A methionine on one of the target's helices lay at the center of the site where this nanobody sat. The target was an acylphosphatase from Mariprofundus. All the structures and outcomes here came from computation, and none was measured.

The target sequence: MSCLLLRIRGRVQGVGFRYYTQAQARMLGITGWVRNMPDGSVETCICGDAEQLASMQAWLAHGPATAHVDHVEVCPAPAQTPSPDFTIT

The starting nanobody: QVQLQESGGGLVQAGGSLRLSCAKSGRSFGIVASGWFRQAPGKEREFVAAIMWSSGRTNYADSVKGRFTILRDKGMNTAYLQMNSLEPEDTAVYYCAALARDLSTGQIDLFWGQGTQVTVSS

Predicted starting complex, target first:
């Protein structure tokens, strides 16, 4: 089990991105969180095994049809959060 | 495209059981995960259960743990949700959901079924 912190840039706010991210994470059994950032990007912490994280990253690279993902940045992993689920913050 | 065929809903008395099925069909897709969400009147759609297709690893919403069991049959490309000890609060439309990978592009998308009514009377 490991965690990734991702910053997602593009047309990703106001298009359902966070809600789709939560649905994907719950389907995959990923824990963590997702939030909108003041600069218009989305930031997400995803924690799981290698298969879960690879599947999530493959989806995050393009997001829902209503969004347009320009770039996904992998940031240094945060201290592991105690969340037992996947929350929108 | 992946197509989801749902069955198994209906009316049941509290304490009873139902089994939902979700068969998946289509070309050039691999199933990554399958599961269910549900939506009660006036509420948002909520997660119920999911199973990772390859490993069989499951996860459940807290409200259904110990009562519901999700299973898959890889040969039939079908997921099942066994719902035991049903309560009136379980009344909702249950939507099969699947995460599927397009084998030609590698892209993963979430697909939804049409929904199946489950009604639990007291």
């Amino acid at each position: 089990m490991s965690c990734l912190l991702l910053r997602i840039r593009g047309r990703v706010q106001g298009v359902g991105f966070r809600y789709y991210t939560q649905a994907q994470a719950r389907m995959l059994g990923i824990t963590g969180w997702v939030r909108n950032m003041p600069d218009g990007s989305v930031e997400t912490c995803i924690c799981g095994d290698a298969e879960q994280l690879a599947s999530m990253q493959a989806w995050l690279a393009h997001g829902p049809a209503t969004a347009h993902v320009d770039h996904v940045e992998v940031c240094p992993a945060p201290a592991q959060t105690p969340s037992p689920d996947f929350t929108i913050t | 495209q992946v197509q989801l065929q749902e069955s198994g809903g209906g009316l049941v008395q509290a304490g009873g059981s139902l089994r939902l099925s979700c068969a998946k069909s289509g070309r050039s897709f691999g199933i990554v995960a399958s599961g269910w969400f549900r939506q009660a009147p006036g509420k948002e759609r909520e997660f119920v259960a999911a199973i990772m297709w390859s490993s069989g690893r499951t996860n459940y919403a807290d409200s259904v743990k110990g009562r519901f069991t999700i299973l898959r049959d890889k040969g039939m490309n079908t997921a099942y949700l066994q719902m035991n000890s049903l309560e009136p609060e379980d009344t909702a439309v249950y939507y099969c959901a699947a995460l599927a990978r397009d084998l030609s592009t590698g892209q993963i998308d979430l697909f939804w079924g049409q929904g199946t009514q489950v009604t639990v009377s007291s």

Numbering runs sequentially along each chain, without an antibody scheme. That methionine, the target's Met27, was surrounded by the binder's Phe37, Ala50, Ala97, Leu99 and Leu110. Nearby, the binder's Phe47 lay against target Arg26, and its Arg57 formed a salt bridge with target Asp49. Each round was compared with the working design, the best one up to that point.

Round one made Gln107→Glu/Ile108→Val in the binder's CDR3, where the glutamine touched target His62 and the isoleucine touched target Ser55 and Ala58. Predicted binding was lower. Glu107 stayed against His62, but the shorter valine no longer reached Ser55, which may have contributed.

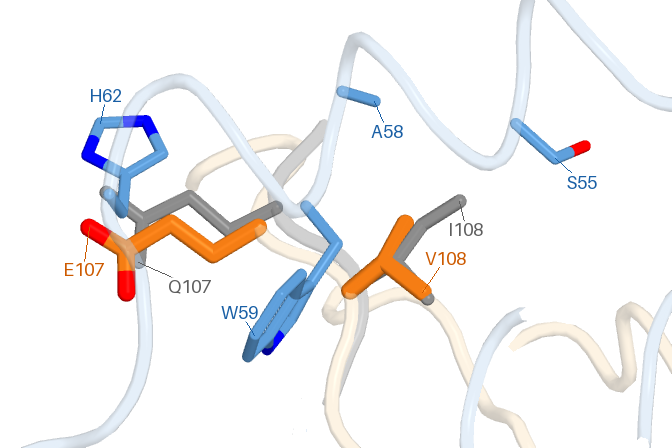
Gln107→Glu/Ile108→Val by target Ser55, Ala58, Trp59 and His62, with old side chains gray, new ones orange and target residues blue. Dashes in these pictures mark polar contacts in a single prediction; the description keeps to bonds found in a majority of the models.

Round two tried Ala33→Met/Leu110→His. The CDR1 alanine grazed target Met27 and Leu28, and the leucine rested on Met27. With both substitutions, the modelled complex was far less stable. Met33 pressed on Met27 and Leu28, while His110 met the target's Tyr20 and Trp59 and hydrogen-bonded to its Gln24. The whole binder shifted, perhaps to make room for the methionine.

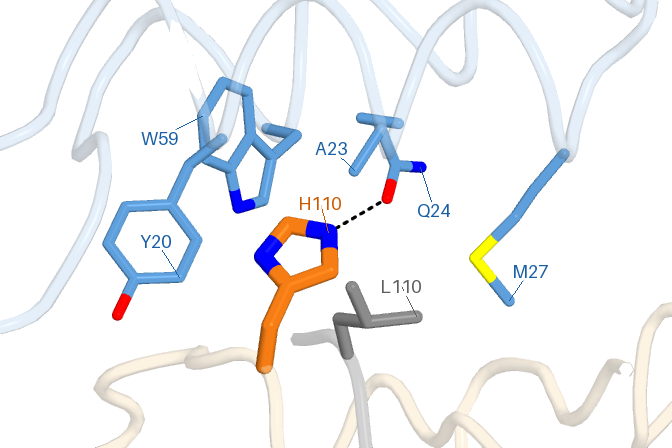
Leu110→His among target Tyr20, Ala23, Gln24, Met27 and Trp59.

Round three made Ser34→Met/Ser55→Asp, at binder serines that only brushed target Met27 and Glu51, respectively. The pair was flagged as probably tighter and became the working design. Met34 still hardly touched the target, and Asp55 put a negative charge near Glu51, normally a liability. The binder's Ser54 gained a hydrogen bond to Glu51 as its Arg57 lost one to target Gln52, so the contacts did not readily explain the gain.

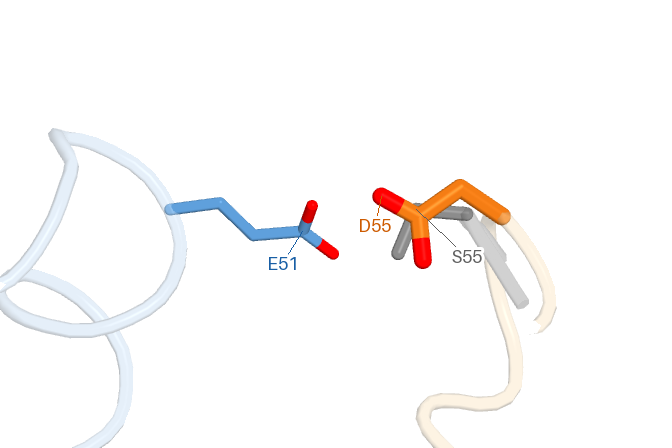
The binder's Ser55→Asp beside target Glu51.

Round four combined Ile108→Val/Leu110→His. The isoleucine now lay on target Ser55, Ala58 and Trp59, and the leucine on Met27. Carrying these, the binder was improved in predicted binding, and both were kept. Val108 retained Ala58 and Trp59, while His110 met Tyr20 and hydrogen-bonded to Gln24. The binder's Arg101 and Gln107 also gained hydrogen bonds, to target Ser55 and His62. That polar network may have helped, and the earlier losses with these substitutions evidently depended on their context.

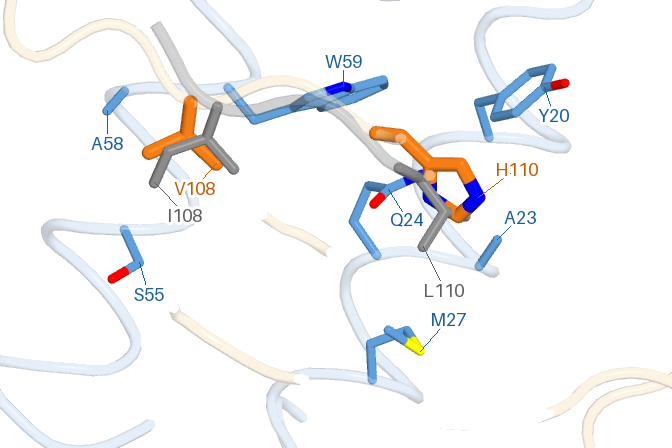
Ile108→Val/Leu110→His with target Tyr20, Gln24, Met27, Ser55, Ala58 and Trp59.

Round five tried Leu99→Lys/Gln107→Asn. The leucine covered target Gln24, Met27 and Leu28, and the glutamine hydrogen-bonded to His62. If these were made, the prediction ran, binding would be severely compromised. No reliable pose emerged, though burying a charge against greasy side chains was one plausible cause.

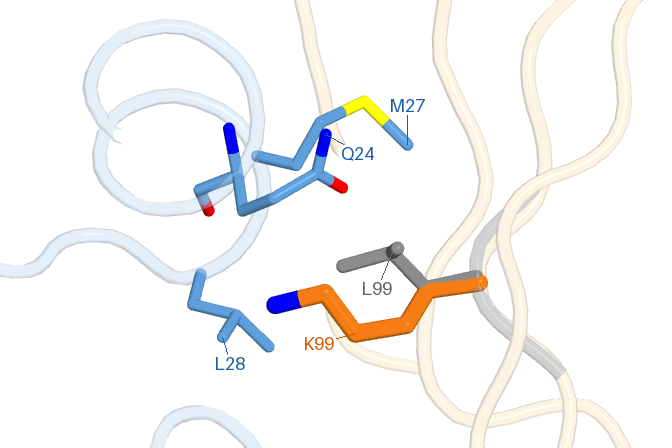
Leu99→Lys, laid onto the earlier pose, near target Gln24, Met27 and Leu28.

Round six made Leu99→Ile/His110→Val, changing that same leucine and the histidine that met target Tyr20 and Gln24. The computed effect on binding was about neutral, so the working design stood. Ile99 kept the leucine's partners, but Val110 scarcely reached Gln24, and the binder's Trp112 left Tyr20. New packing of binder Phe47 on Met27 may have compensated.

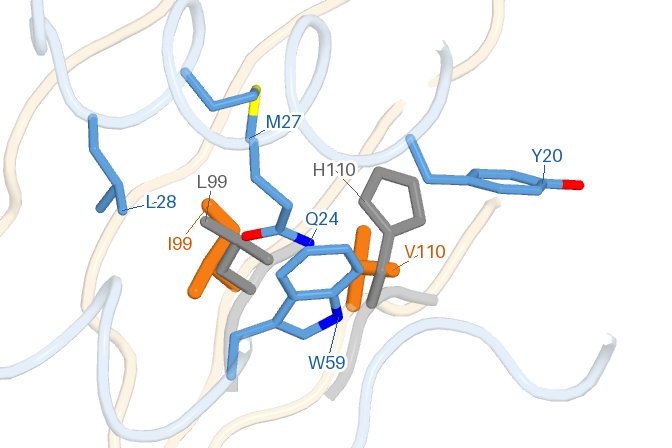
Leu99→Ile/His110→Val with target Tyr20, Gln24, Met27, Leu28 and Trp59.

Round seven tried Asn59→Met/Ala98→Val. The CDR2 asparagine then only skimmed the target from Arg26 to Gly29, and the alanine skimmed Met27. Predicted binding held steady. Met59 settled on Leu28 and Gly29 to no apparent benefit, and Val98 remained peripheral.

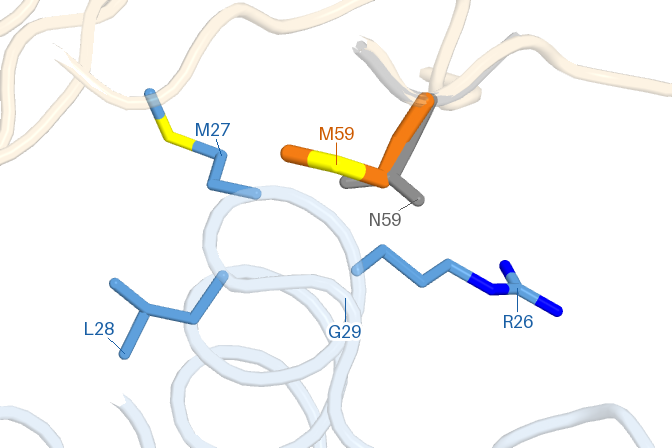
Asn59→Met along target Arg26, Met27, Leu28 and Gly29.

Round eight paired Ala98→Leu/Arg101→Leu, replacing that alanine and the arginine bonded to target Ser55. The complex was expected to be about as stable as before. Leu98 still only grazed Met27, and Leu101 made no lasting contact, suggesting that the arginine's hydrogen bond was dispensable.

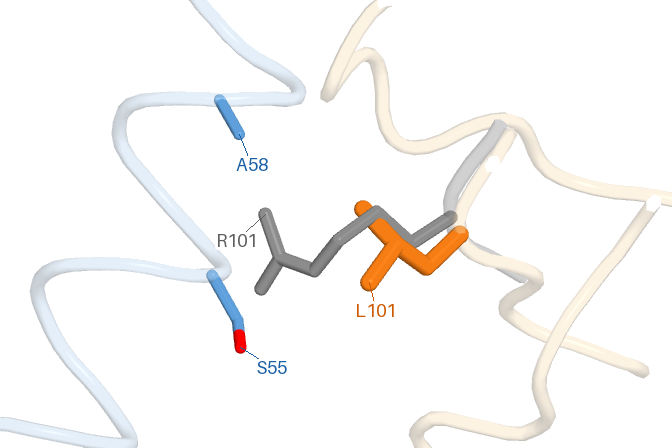
Arg101→Leu near target Ser55 and Ala58.

Round nine made Asn59→Glu/Leu99→Thr, at the asparagine skimming target Arg26 to Gly29 and the leucine covering Gln24, Met27 and Leu28. This was flagged as probably much looser. Glu59 touched Gly29, while Thr99 hydrogen-bonded to Gln24 but gave up Met27 and Leu28. The binder also lost its hydrogen bonds to Tyr20 and His62. An acid near backbone carbonyls could have been costly, as could leaving Met27 with less cover.

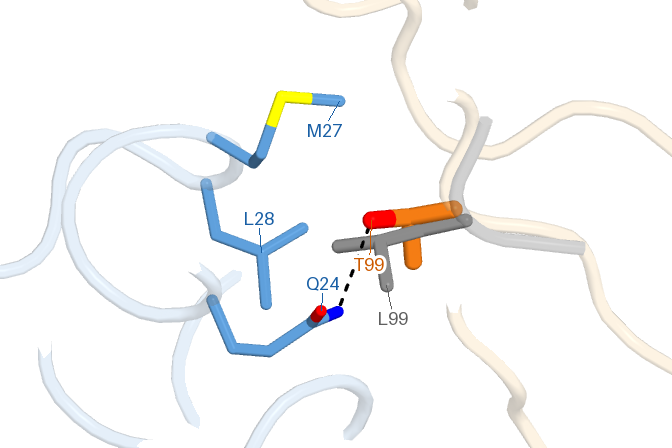
Leu99→Thr beside target Gln24, Met27 and Leu28.

Round ten tried Ala98→Phe/His110→Asn, where the alanine grazed target Met27 and the histidine engaged Tyr20 and Gln24. The resulting binder was impaired in modelled binding. Phe98 gained nothing, Asn110 touched Gln24 without a hydrogen bond, and the binder's Trp112 left Tyr20. That edge of the interface seemed to have loosened.

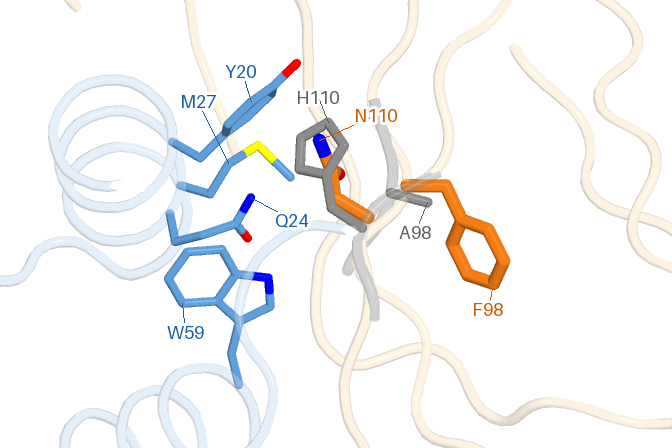
Ala98→Phe/His110→Asn with target Tyr20, Gln24, Met27 and Trp59.

Round eleven made Leu99→Thr/His110→Leu, at the leucine over target Gln24, Met27 and Leu28 and the histidine bonded to Gln24. With these, binding was predicted to improve, and this became the working design. Thr99 took over the bond to Gln24, and Leu110 returned to Met27. The binder's Ala33 also settled on Met27, and its Asn59 bonded to the backbone of Arg26. The two positions appeared to have traded jobs, a benefit threonine had not brought alongside Glu59 and His110.

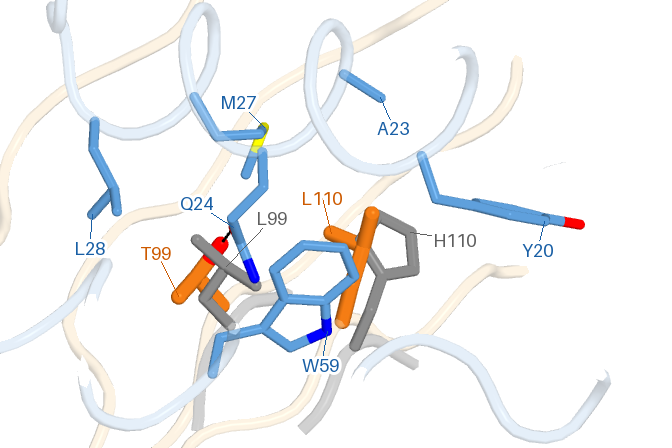
Leu99→Thr/His110→Leu with target Tyr20, Gln24, Met27 and Leu28.

Round twelve tried Phe29→Tyr/Asp109→Thr. The CDR1 phenylalanine had no regular contact, and the aspartate brushed target Gln24 and Trp59. The predicted effect was essentially neutral. The new residues were just as remote, which probably explained it.

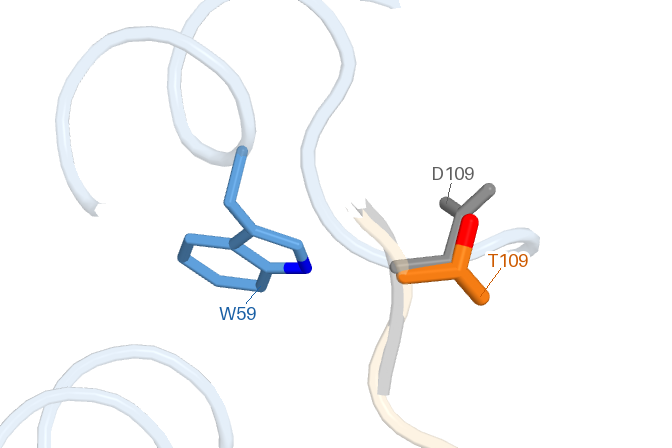
Asp109→Thr near target Trp59.

Round thirteen made Ser28→Gly/Gln107→Glu, at a CDR1 serine clear of the target and the glutamine resting on its His62. Computed binding stayed level. Gly28 remained out of contact, and Glu107 added a hydrogen bond to His62, perhaps worth little at the rim, where water competes.

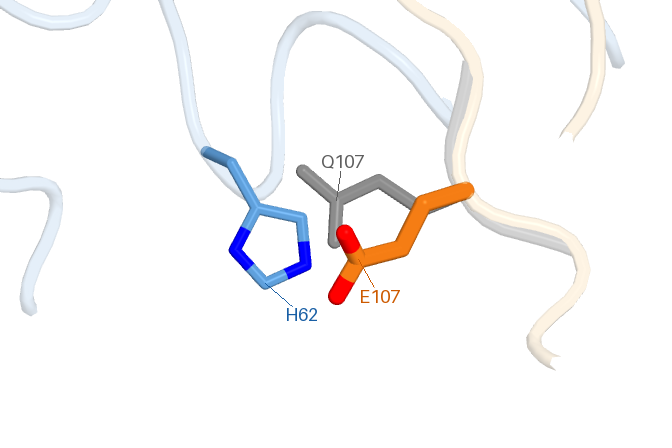
Gln107→Glu beside target His62.

Round fourteen tried Ala33→Lys/Gly106→Asn. The alanine now sat on target Met27, and the glycine grazed Ala58. The complex was predicted to become far less stable. Asn106 stayed marginal, while Lys33 bonded to the backbone of Met27 and Leu28. However, binder Met52 lost Leu28 and Leu110 lost Met27, as though the lysine had crowded them out.

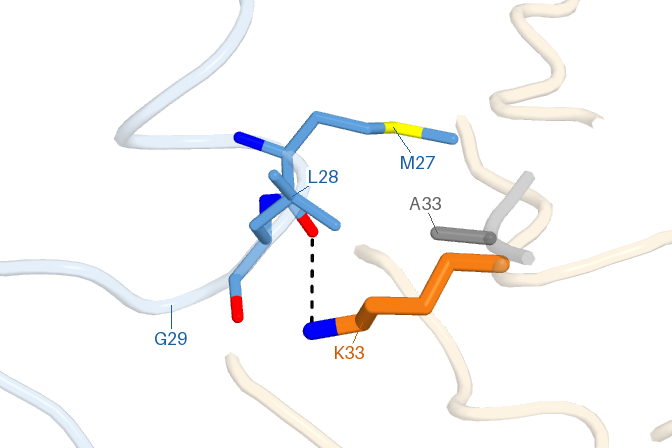
Ala33→Lys against target Met27, Leu28 and Gly29.

Round fifteen made Ala33→Leu/Asn59→His, at the alanine on target Met27 and the asparagine bonded to the Arg26 backbone. The pair was flagged as probably far looser. Leu33 lay on Met27 and Leu28, and His59 bonded to the backbone of Arg26, Met27 and Gly29. The richer contacts did not explain the loss, though crowding at binder position 33 was again plausible.

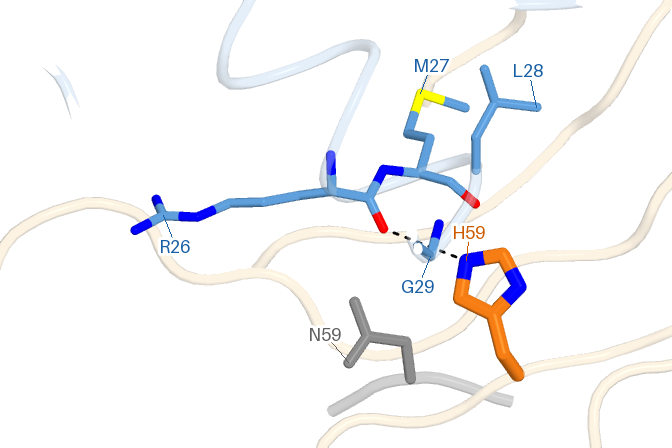
Asn59→His along target Arg26, Met27, Leu28 and Gly29.

Round sixteen tried Met52→Leu/Thr99→Leu. The CDR2 methionine spanned target Leu28 and Glu51, and the threonine bonded to Gln24. So changed, the binder was impaired in predicted binding. Both leucines touched Leu28, but the contacts with Glu51 and Gln24 were gone, as was Asn59's bond to Arg26. Reach and polarity seemed to matter more here than added grease.

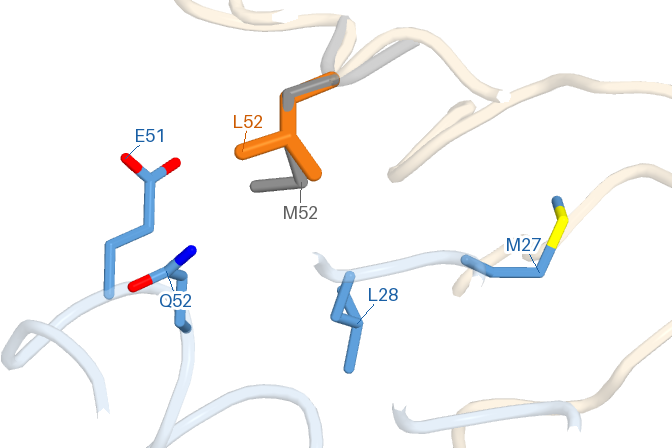
Met52→Leu with target Met27, Leu28, Glu51 and Gln52.

Round seventeen made Ala33→Tyr/Thr99→His, at the alanine on target Met27 and the threonine on Gln24. Binding was expected to be badly compromised. No dependable pose was found, possibly because the rings could not fit where small side chains had been.

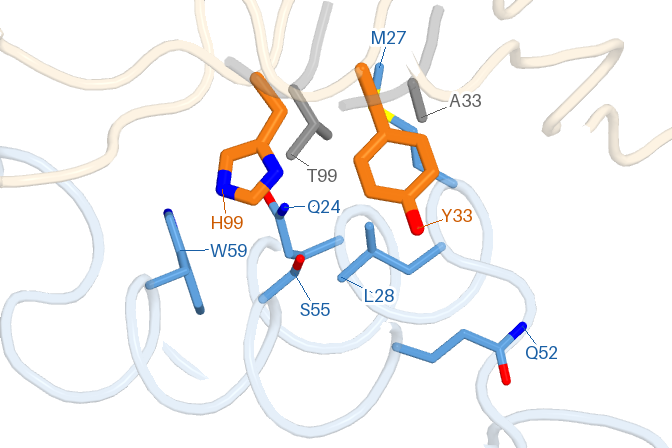
Ala33→Tyr/Thr99→His near target Gln24, Met27, Leu28 and Trp59.

The best design was therefore the one from round eleven, carrying Ser34→Met/Ser55→Asp/Leu99→Thr/Ile108→Val, with Leu110 restored. It had a confidently modelled interface and was predicted to bind far better than the start.

Its sequence: QVQLQESGGGLVQAGGSLRLSCAKSGRSFGIVAMGWFRQAPGKEREFVAAIMWSDGRTNYADSVKGRFTILRDKGMNTAYLQMNSLEPEDTAVYYCAATARDLSTGQVDLFWGQGTQVTVSS

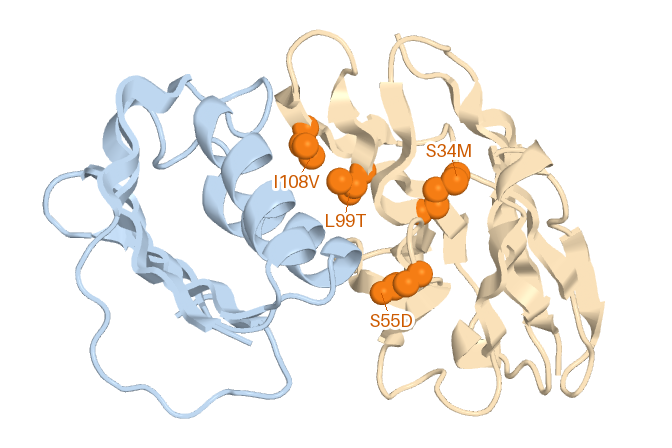
The final complex, with the target pale blue, the binder pale orange and side chains differing from the start as orange spheres.

For this target, the predictions favored a snug, nonpolar enclosure of Met27 by the binder's Ala33, Phe37, Ala50, Ala97 and Leu110. They also favored a hydrogen bond to target Gln24, best supplied by Thr99 with Leu110 alongside. Around that core, the preferred binder had a long, flexible Met52 across Leu28 and Glu51, a compact Val108 on Ala58 and Trp59, Phe47 against Arg26, and polar links from Asn59 to the Arg26 backbone, Ser54 to Glu51 and Arg57 to Asp49.

The predictions argued most consistently against enlarging binder position 33, since every variant that did so fared far worse. Lysine or histidine at 99 and glutamate or histidine at 59 also looked risky, although substitutions always came in pairs and none could be blamed alone. Changes at binder positions 28, 29, 98 and 109 offered no predicted gain, and extra contacts counted for little when they disturbed the fit around Met27.